Target, TNF receptor-associated factor 6-A-like from *Hydra vulgaris*: MESLDAEKFGGFDVHFLQELSDDHECPICKLALRKPILTKCGHRLCLSCSEEMRKRKNGVLVCPLDNTNLKPEQTFRDKAIERAVLQLKVKCNNFLKSCQWTGELKRIDV
Starting antibody Fv, heavy chain (HC) and light chain (LC): VH: QVQLQESGPGLVKPSETLSLTCAVSGHAIKKGIVVGWIRQPPGRGLEWIGSIESSGSTKTNPSLKSRATISVDTSKNQFSLKLNSVTAADTAVYYCARIIGLLILIAYWGQGTLVTVSS VL: DIQLTQSPSFLSASVGDRVTIICRASQGISDFLAWYQQKPGKAPKLLIYAASKLQSGVPSRFSGSGSGTEFTLTISSLQPEDFATYYCQQTVSLPLTFGQGTKVEIK

Co-folded model of the target and the binder:
């Protein structure tokens, strides 16, 4: 359910096999974008990060990169970037070293 | 995954300077990264010491402002804390932590290092 | 500065119990509150932010509620791995401030 995903804080904190592009990183949490939104000013944030920012500014999102004030209708879910991030190759996050799995982020089960 | 590791002497004499380093791994220190220092006396609660941005801009708990200096070395991917004129009251586990500054939220903590102030 | 007071300071409970921890703020802080779990010898771990939103990987038996000045952390059915100390933290302003902690012990 989208509501369950929306309650997770921040982006993905996982081990990527490749260097994470700035285009795939949230400027608020500095993690890989989770449920990214695209702003009218051309920047991307995790949905949960954007929601927390709005609460602090009486419903107005202020872009952390250029200070543009953004109303809810000036932000959009970015499914293309979401898909791109979910296809990035990651390594199993289990420090016990028994997990040798690698694969796409979308296939990582907690 | 971002990881934070504290290092420094475990024993400091009274009136001397406590000096700690936090090594950051998993990501380079770049614009927008904030690291803070938090301490916990044995068996006690948590106290925020201060934080620093990659730019060098700092915020410090007013209770420690005259004694605490926080710095960053982006070339080494490291942050540092110096606390002057220590007493036994400064004995604590010291944590470095990644702070989401815009949200005033501690996202990740290092493992912590005990510093004992004793003669 | 925003002061946070937790109650109780100590709580003795059995596996399976419902556990409730309260955090009270010295002034209204909306829902800008985080909860942390700390096991002995370990660093604190973020459980909940914005009073009620679970961090990724936190079991659903943990829940948070409240706004304004009173907040509650609830563990619906206590598990052996939940014996720890819990801290609240206000996320409104600097300096960052924490509650004094609530230690949850085995009965």
């Amino acid at each position: 359910m989208e509501s369950l995903d929306a309650e997770k804080f921040g982006g993905f904190d996982v081990h990527f096999l490749q260097e994470l592009s700035d285009d795939h990183e949230c400027p608020i949490c500095k993690l890989a974008l989770r449920k990214p939104i695209l702003t009218k000013c051309g920047h991307r944030l995790c949905l949960s990060c954007s929601e927390e920012m709005r609460k602090r500014k009486n419903g107005v999102l202020v872009c952390p990169l250029d200070n543009t004030n953004l109303k809810p209708e000036q932000t959009f879910r970015d499914k293309a970037i979401e898909r791109a991030v979910l296809q990035l190759k990651v390594k199993c996050n289990n420090f016990l070293k028994s997990c040798q799995w690698t694969g796409e982020l979308k296939r990582i089960d907690v | 995954q971002v990881q934070l590791q504290e290092s420094g002497p475990g024993l400091v004499k009274p009136s001397e300077t406590l000096s700690l380093t936090c090594a950051v791994s998993g990501h380079a220190i770049k614009k927008g990264i904030v690291v803070g220092w938090i301490r916990q006396p044995p068996g006690r609660g948590l106290e925020w010491i201060g934080s620093i941005e990659s730019s060098g801009s700092t915020k410090t708990n007013p209770s420690l402002k005259s004694r605490a200096t926080i710095s960053v070395d982006t070339s080494k991917n490291q942050f540092s804390l110096k606390l002057n004129s220590v007493t036994a009251a400064d004995t604590a586990v010291y944590y470095c932590a990644r702070i989401i500054g815009l949200l005033i939220l501690i996202a990740y903590w290092g493992q912590g290092t005990l510093v004992t102030v004793s003669s | 500065d925003i002061q946070l007071t937790q109650s109780p300071s100590f709580l003795s409970a059995s596996v399976g119990d419902r556990v409730t921890i309260i955090c009270r703020a010295s002034q209204g802080i909306s829902d800008f509150l985080a909860w942390y779990q700390q096991k002995p010898g370990k660093a604190p771990k973020l459980l909940i932010y914005a009073a009620s939103k679970l961090q990724s990987g936190v079991p659903s038996r943990f829940s948070g509620s409240g706004s304004g000045t009173e907040f509650t952390l609830t563990i619906s059915s206590l598990q052996p791995e939940d014996f720890a100390t819990y801290y609240c933290q206000q996320t409104v302003s600097l300096p960052l401030t924490f509650g004094q902690g609530t230690k949850v012990e085995i009965k």

The structures and binding effects described here were all computed; none was measured. Residues were numbered sequentially along each chain.

The target is related to TRAF6, an adaptor protein in immune signaling. The starting template was modeled against a helix carrying E52, M53, K55 and R56 and against nearby loops that included F9, D13, E25, I28, C29 and K30. The surface was mixed: greasy at F9, I28 and M53, acidic at D13, E25 and E52, basic at K30, K55 and R56.

In the starting model, HC CDR3 supplied the greasy core. I100 lay against F9, I28 and C29, L102 against I28 and M53, L103 against F9, I28 and E52, and L105 against F9. HC K30 formed salt bridges with target D22 and E25. On the LC, D31 formed a salt bridge with K55, while K53 sat near that same lysine, a likely repulsion.

The first mutant carried HC G32Y, R98K, I100V and Y108E. It was predicted to bind far worse, and the template was kept. G32, in CDR1, had only grazed K30. In CDR3, R98 had hydrogen-bonded to the backbone of C29 and touched K30, while Y108 had hydrogen-bonded to D13. The mutant's own pose was not reliable, so its new contacts were unknown. One likely problem was Y108E, which put a negative charge near acidic D13, but the four mutations were not separated.

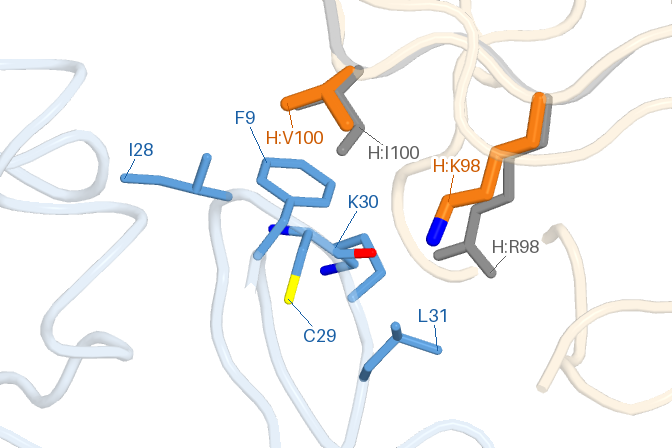
HC I100V and R98K laid onto the earlier design's pose near F9, I28, C29, K30 and L31, with old side chains gray, new ones orange and target residues blue. Only one of the repeated predictions is pictured each time, with dashes for its possible hydrogen bonds; the text goes by what most predictions agree on, which may be fewer bonds.

The next mutant combined HC L103A with LC F32T, Y49H and L54F. Its predicted affinity fell sharply, leaving the template unchanged. L103 had filled a greasy spot in CDR3 and its backbone had hydrogen-bonded to R56. LC F32, in CDR1, had covered K55 and R56; framework Y49 had rested on F9; and L54, in CDR2, had made only slight contact with E7, K8 and F9. No trustworthy pose emerged. The smaller A103 and the polar T32 probably gave up nonpolar contact, though their shares could not be told apart.

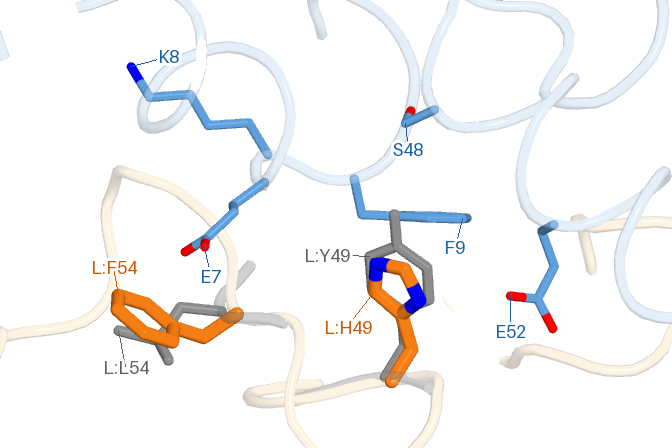
LC Y49H and L54F laid onto the earlier design's pose near E7, K8, F9, S48 and E52.

LC D31E was then tested alone in CDR1. This mutation was predicted to weaken binding, so D31 stayed in the template. The aspartate's salt bridge with K55 survived in the glutamate, which also lay against the lysine. The charge was the same and the side chain longer; the contacts did not explain the loss.

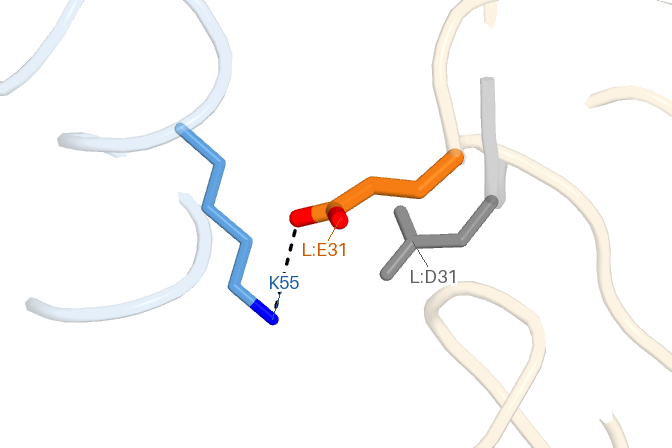
LC D31E beside target K55.

Another mutant brought together HC R98Y and Y108H with LC F32S and Y49D. It was expected to reduce affinity by a large margin, and the template stood. R98 and Y108 had supplied the hydrogen bonds to C29 and D13, while F32 and Y49 had covered K55, R56 and F9. The model did not settle on a pose for the replacements. Tyrosine lacks arginine's positive charge, and serine is small and polar where phenylalanine had been broad and greasy, so lost contacts were a plausible but unseparated cause.

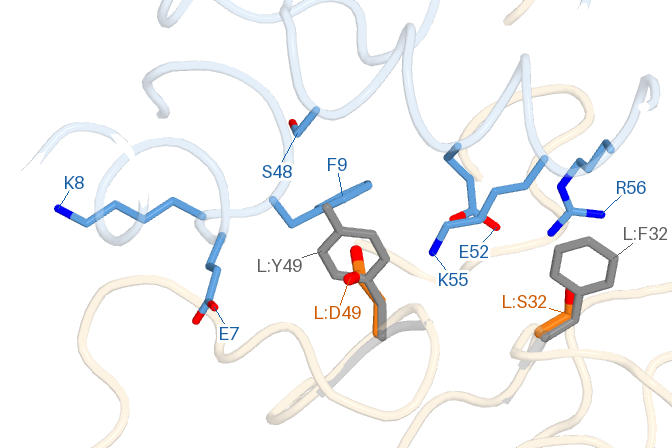
LC Y49D and F32S laid onto the earlier design's pose near E7, K8, F9, S48, E52, K55 and R56.

Three HC CDR3 mutations came next: R98I, I100V and I104R. Together they were predicted to bind far worse, and the template was not replaced. R98I removed the side chain that had bonded to the C29 backbone, and I100V trimmed a residue set against F9, I28 and C29. I104 had only brushed R56; an arginine there probably added repulsion between like charges. With no dependable pose, that remained an inference about one mutation of three.

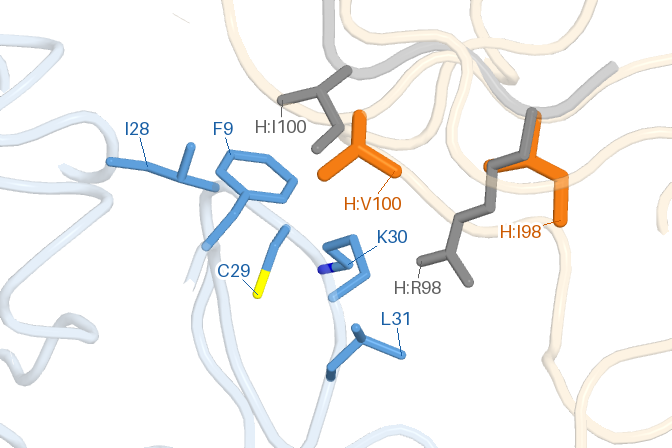
HC I100V and R98I laid onto the earlier design's pose near F9, I28, C29, K30 and L31.

LC V92E, in CDR3, was tried by itself. Predicted affinity dropped steeply, and V92 was retained. The valine had made only marginal contact with R56. Glutamate and arginine carry opposite charges and might have been expected to attract, yet the mutant's pose was unreliable and the old contact was too slight to account for so large a loss. The result was left unexplained.

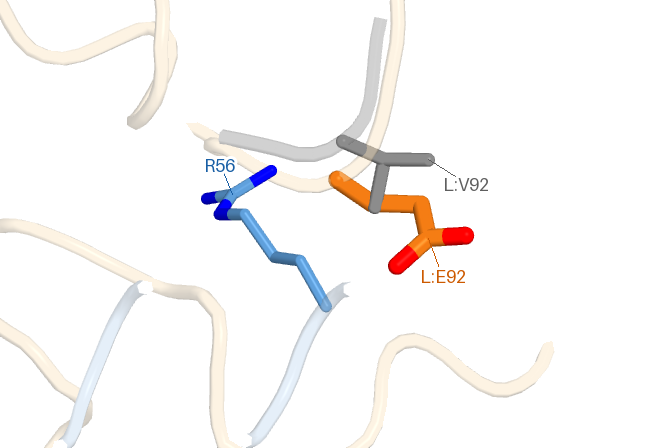
LC V92E near target R56.

The following mutant held HC H27M and L103W with LC Y49S. It was predicted to bind worse, though not drastically so, and the template carried on. H27, in CDR1, had lightly touched E25 and K30; L103 had lain against F9, I28 and E52; Y49 had covered F9. The new contacts could not be read with confidence. Tryptophan is greasy but much larger than leucine, so crowding at 103 was possible, though the other two mutations might have contributed.

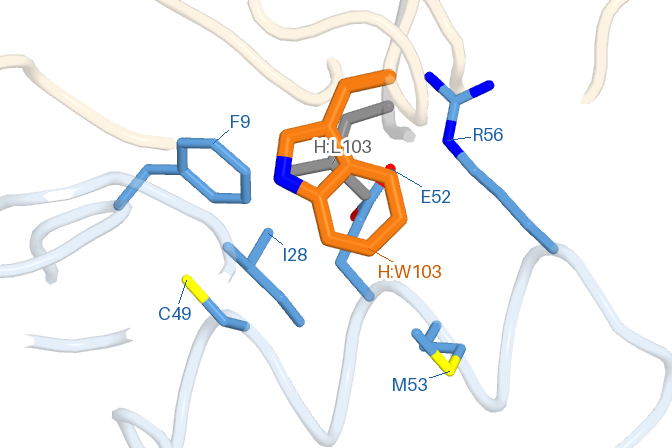
HC L103W near F9, I28, C49, E52, M53 and R56.

HC L103D tested that position alone. The mutation was expected to hurt badly, and L103 remained. Leucine had offered a nonpolar side chain to F9 and I28 beside E52. Aspartate probably suited the place poorly because it is charged, and negative like E52. The pose was uncertain, but here the predicted loss belonged to a single change.

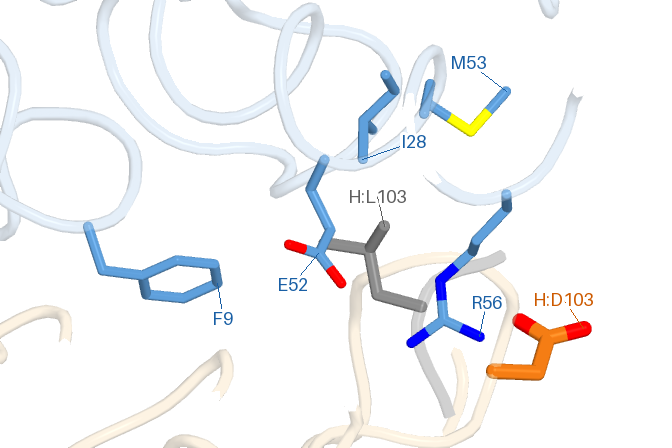
HC L103D laid onto the earlier design's pose near F9, I28, E52, M53 and R56.

A four-part mutant joined HC Y108W to LC F32L, Y49S and K53D. It was predicted to strengthen binding and became the new template. W108 kept the hydrogen bond to D13 and now lay against L31. L32 still covered R56 but left K55. S49 exchanged its contact with F9 for a hydrogen bond to E52. In CDR2, D53 formed a salt bridge with K55, despite sitting near acidic E52. The backbone of HC L102 also gained a hydrogen bond to R56, while LC D31 lost its salt bridge with K55 and T91 lost one of its two hydrogen bonds to R56. Turning a repulsion at K55 into an attraction was a likely benefit, but the gain belonged to the group.

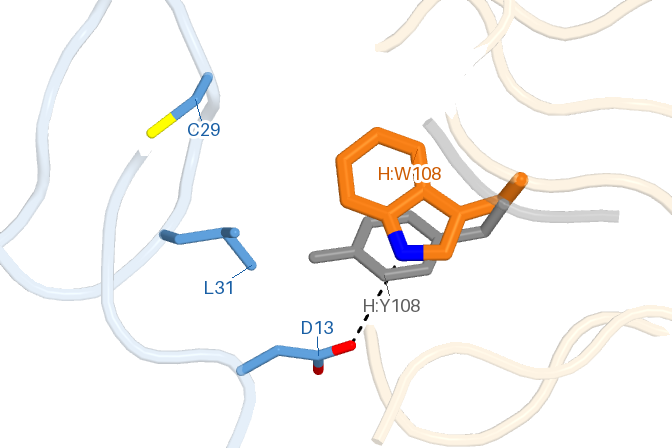
HC Y108W near D13, C29 and L31.

On this new template, HC L103Y was combined with LC D31Y and S56Y. Predicted affinity fell far below the template's, which was left as it was. L103 now touched I28, E52 and M53 and kept its backbone bond to R56; D31 only skirted K55; S56, in CDR2, lay against K8. No firm pose showed what the three tyrosines did. Their bulk may have been hard to fit, with Y103 also bringing a polar hydroxyl to a mostly greasy spot.

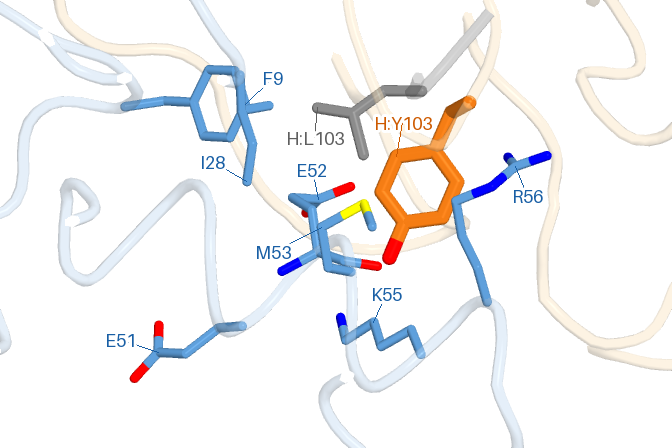
HC L103Y laid onto the earlier design's pose near F9, I28, E51, E52, M53, K55 and R56.

HC I104F, LC L54W and LC L94E were introduced together. The mutant was predicted to bind better and replaced the template. F104 settled against R56, which I104 had only grazed, and W54 reached E7, where L54 had held no lasting contact. L94, in CDR3, had touched nothing steadily, and neither did E94. The backbone bond from L103 to R56 was lost. The larger aromatic surfaces probably helped by adding contact, though no mutation was isolated.

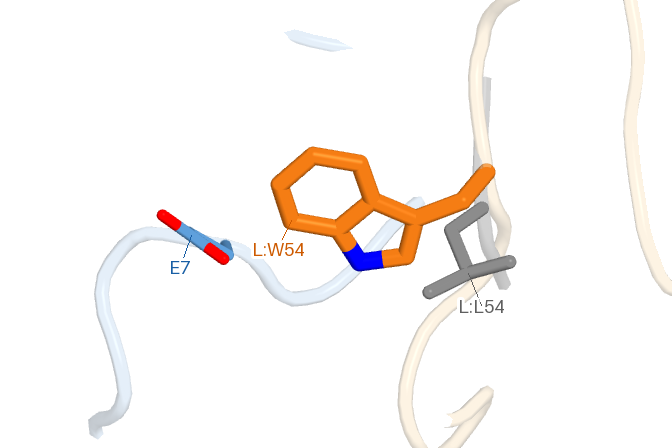
LC L54W beside target E7.

The next mutant changed four HC residues: G32S, R98Y, I100M and W108G. It was predicted to weaken binding greatly, so the template stayed. R98 had still been bonded to the C29 backbone, I100 had touched F9 and I28, and W108 had covered L31; G32 was again marginal to K30. The new pose was not dependable. Glycine has no side chain to replace tryptophan's cover over L31, a probable part of the loss.

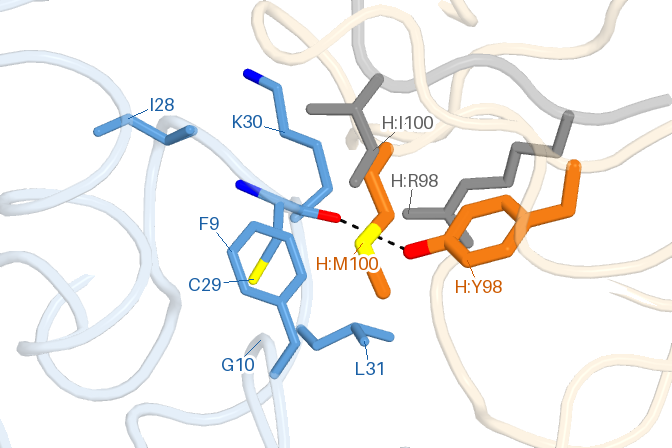
HC I100M and R98Y near F9, G10, I28, C29, K30 and L31.

HC I100V returned, this time with LC W54R and T91E. The trio was expected to reduce affinity severely, and the template was unchanged. Here the contacts were readable. V100 kept I28 but lost F9, R54 lost the tryptophan's contact with E7, and E91 traded a backbone hydrogen bond to R56 for a salt bridge with it. HC L103 regained its backbone bond to R56. Those gains did not compensate; E91 also sat near E52, where like charges probably repelled.

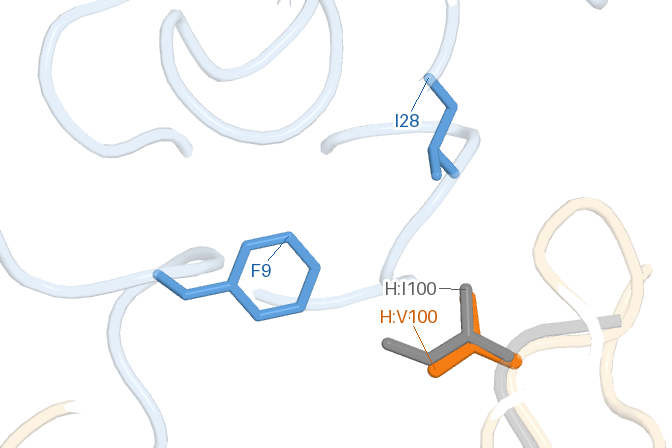
HC I100V beside F9 and I28.

HC K30L and R98N were then paired with LC D53T. The mutant was predicted to bind far worse, and the template was kept. K30 had formed a salt bridge with E25, R98 a hydrogen bond to the C29 backbone, and D53 a salt bridge with K55. Leucine and threonine are uncharged, so two salt bridges could no longer form, a likely reason for the loss even without a reliable pose.

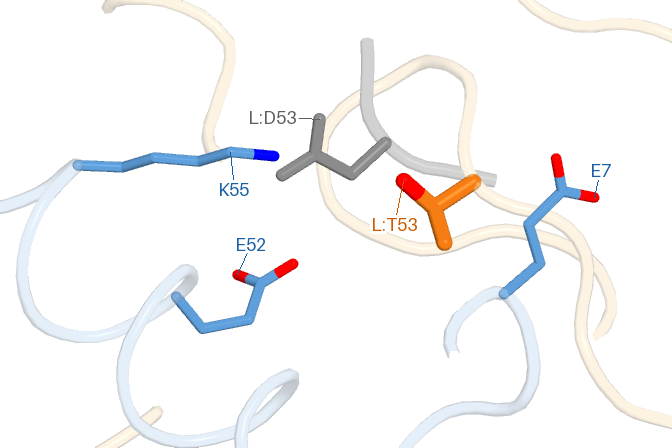
LC D53T near E7, E52 and K55.

LC D31E was tried again, alone, on the changed template. This time the mutation was predicted to enhance affinity, and it was carried forward. D31 had touched K55 without a salt bridge, and E31 did likewise, but the backbone of neighboring A50 gained a hydrogen bond to K55. That bond may explain the gain. The earlier loss had arisen with K53, not D53, nearby, so the effect of this mutation seemed to depend on its surroundings.

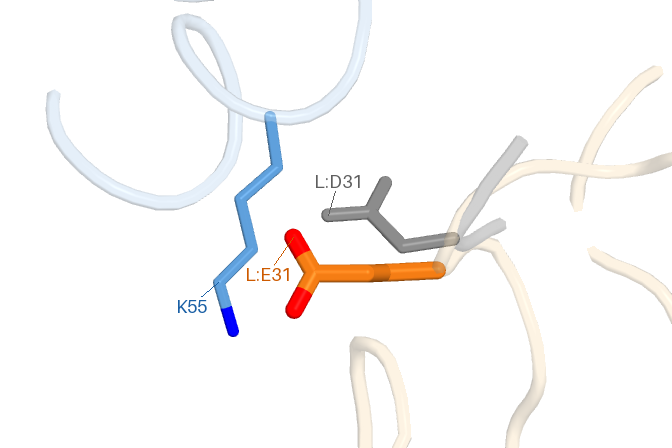
LC D31E beside target K55.

This last mutant was the best design overall, with predicted affinity far above the starting design's. It carried HC I104F and Y108W, and LC D31E, F32L, Y49S, K53D, L54W and L94E.

Final design, HC and LC: VH: QVQLQESGPGLVKPSETLSLTCAVSGHAIKKGIVVGWIRQPPGRGLEWIGSIESSGSTKTNPSLKSRATISVDTSKNQFSLKLNSVTAADTAVYYCARIIGLLFLIAWWGQGTLVTVSS VL: DIQLTQSPSFLSASVGDRVTIICRASQGISELLAWYQQKPGKAPKLLISAASDWQSGVPSRFSGSGSGTEFTLTISSLQPEDFATYYCQQTVSEPLTFGQGTKVEIK

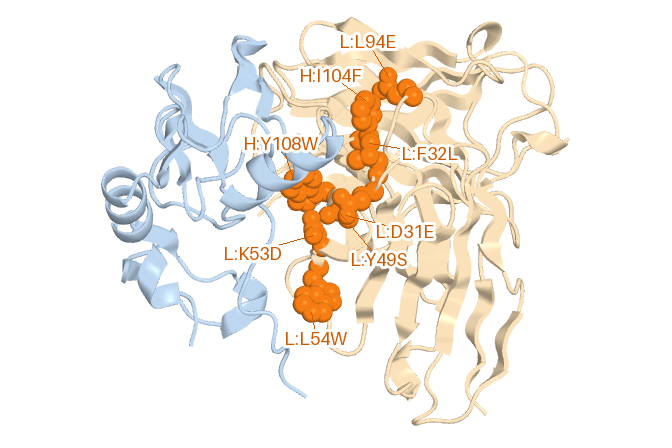
The whole final complex, with the target pale blue, the binder pale orange and the side chains that differ from the start shown as orange spheres.

For this target, the predictions favored a greasy HC CDR3 set against F9, I28 and M53. Leucine at HC 103 was the clearest requirement: aspartate failed there alone, and alanine, tryptophan and tyrosine failed in combinations. Isoleucine at HC 100 and arginine at HC 98, bonded to the C29 backbone, also looked worth keeping, although their replacements were never tested alone. HC K30 suited acidic E25. An aromatic residue at HC 108 that could bond to D13 was favored, with tryptophan also covering L31.

On the LC, the predictions favored an acid at 53 to pair with K55, and a nonpolar side chain at 32 against R56; small polar ones there appeared only in losing groups. Serine at 49 bonded to E52 in the final model, but it had appeared in both a losing and a winning group, so its own value stayed open. Aromatic residues at HC 104 and LC 54 added contact with R56 and E7. Glutamate at LC 31 was favored only once the surroundings had changed. The changes to avoid were an acid at LC 92, a charge at HC 103 and, with less certainty, the loss of the charged partners of E25 and K55.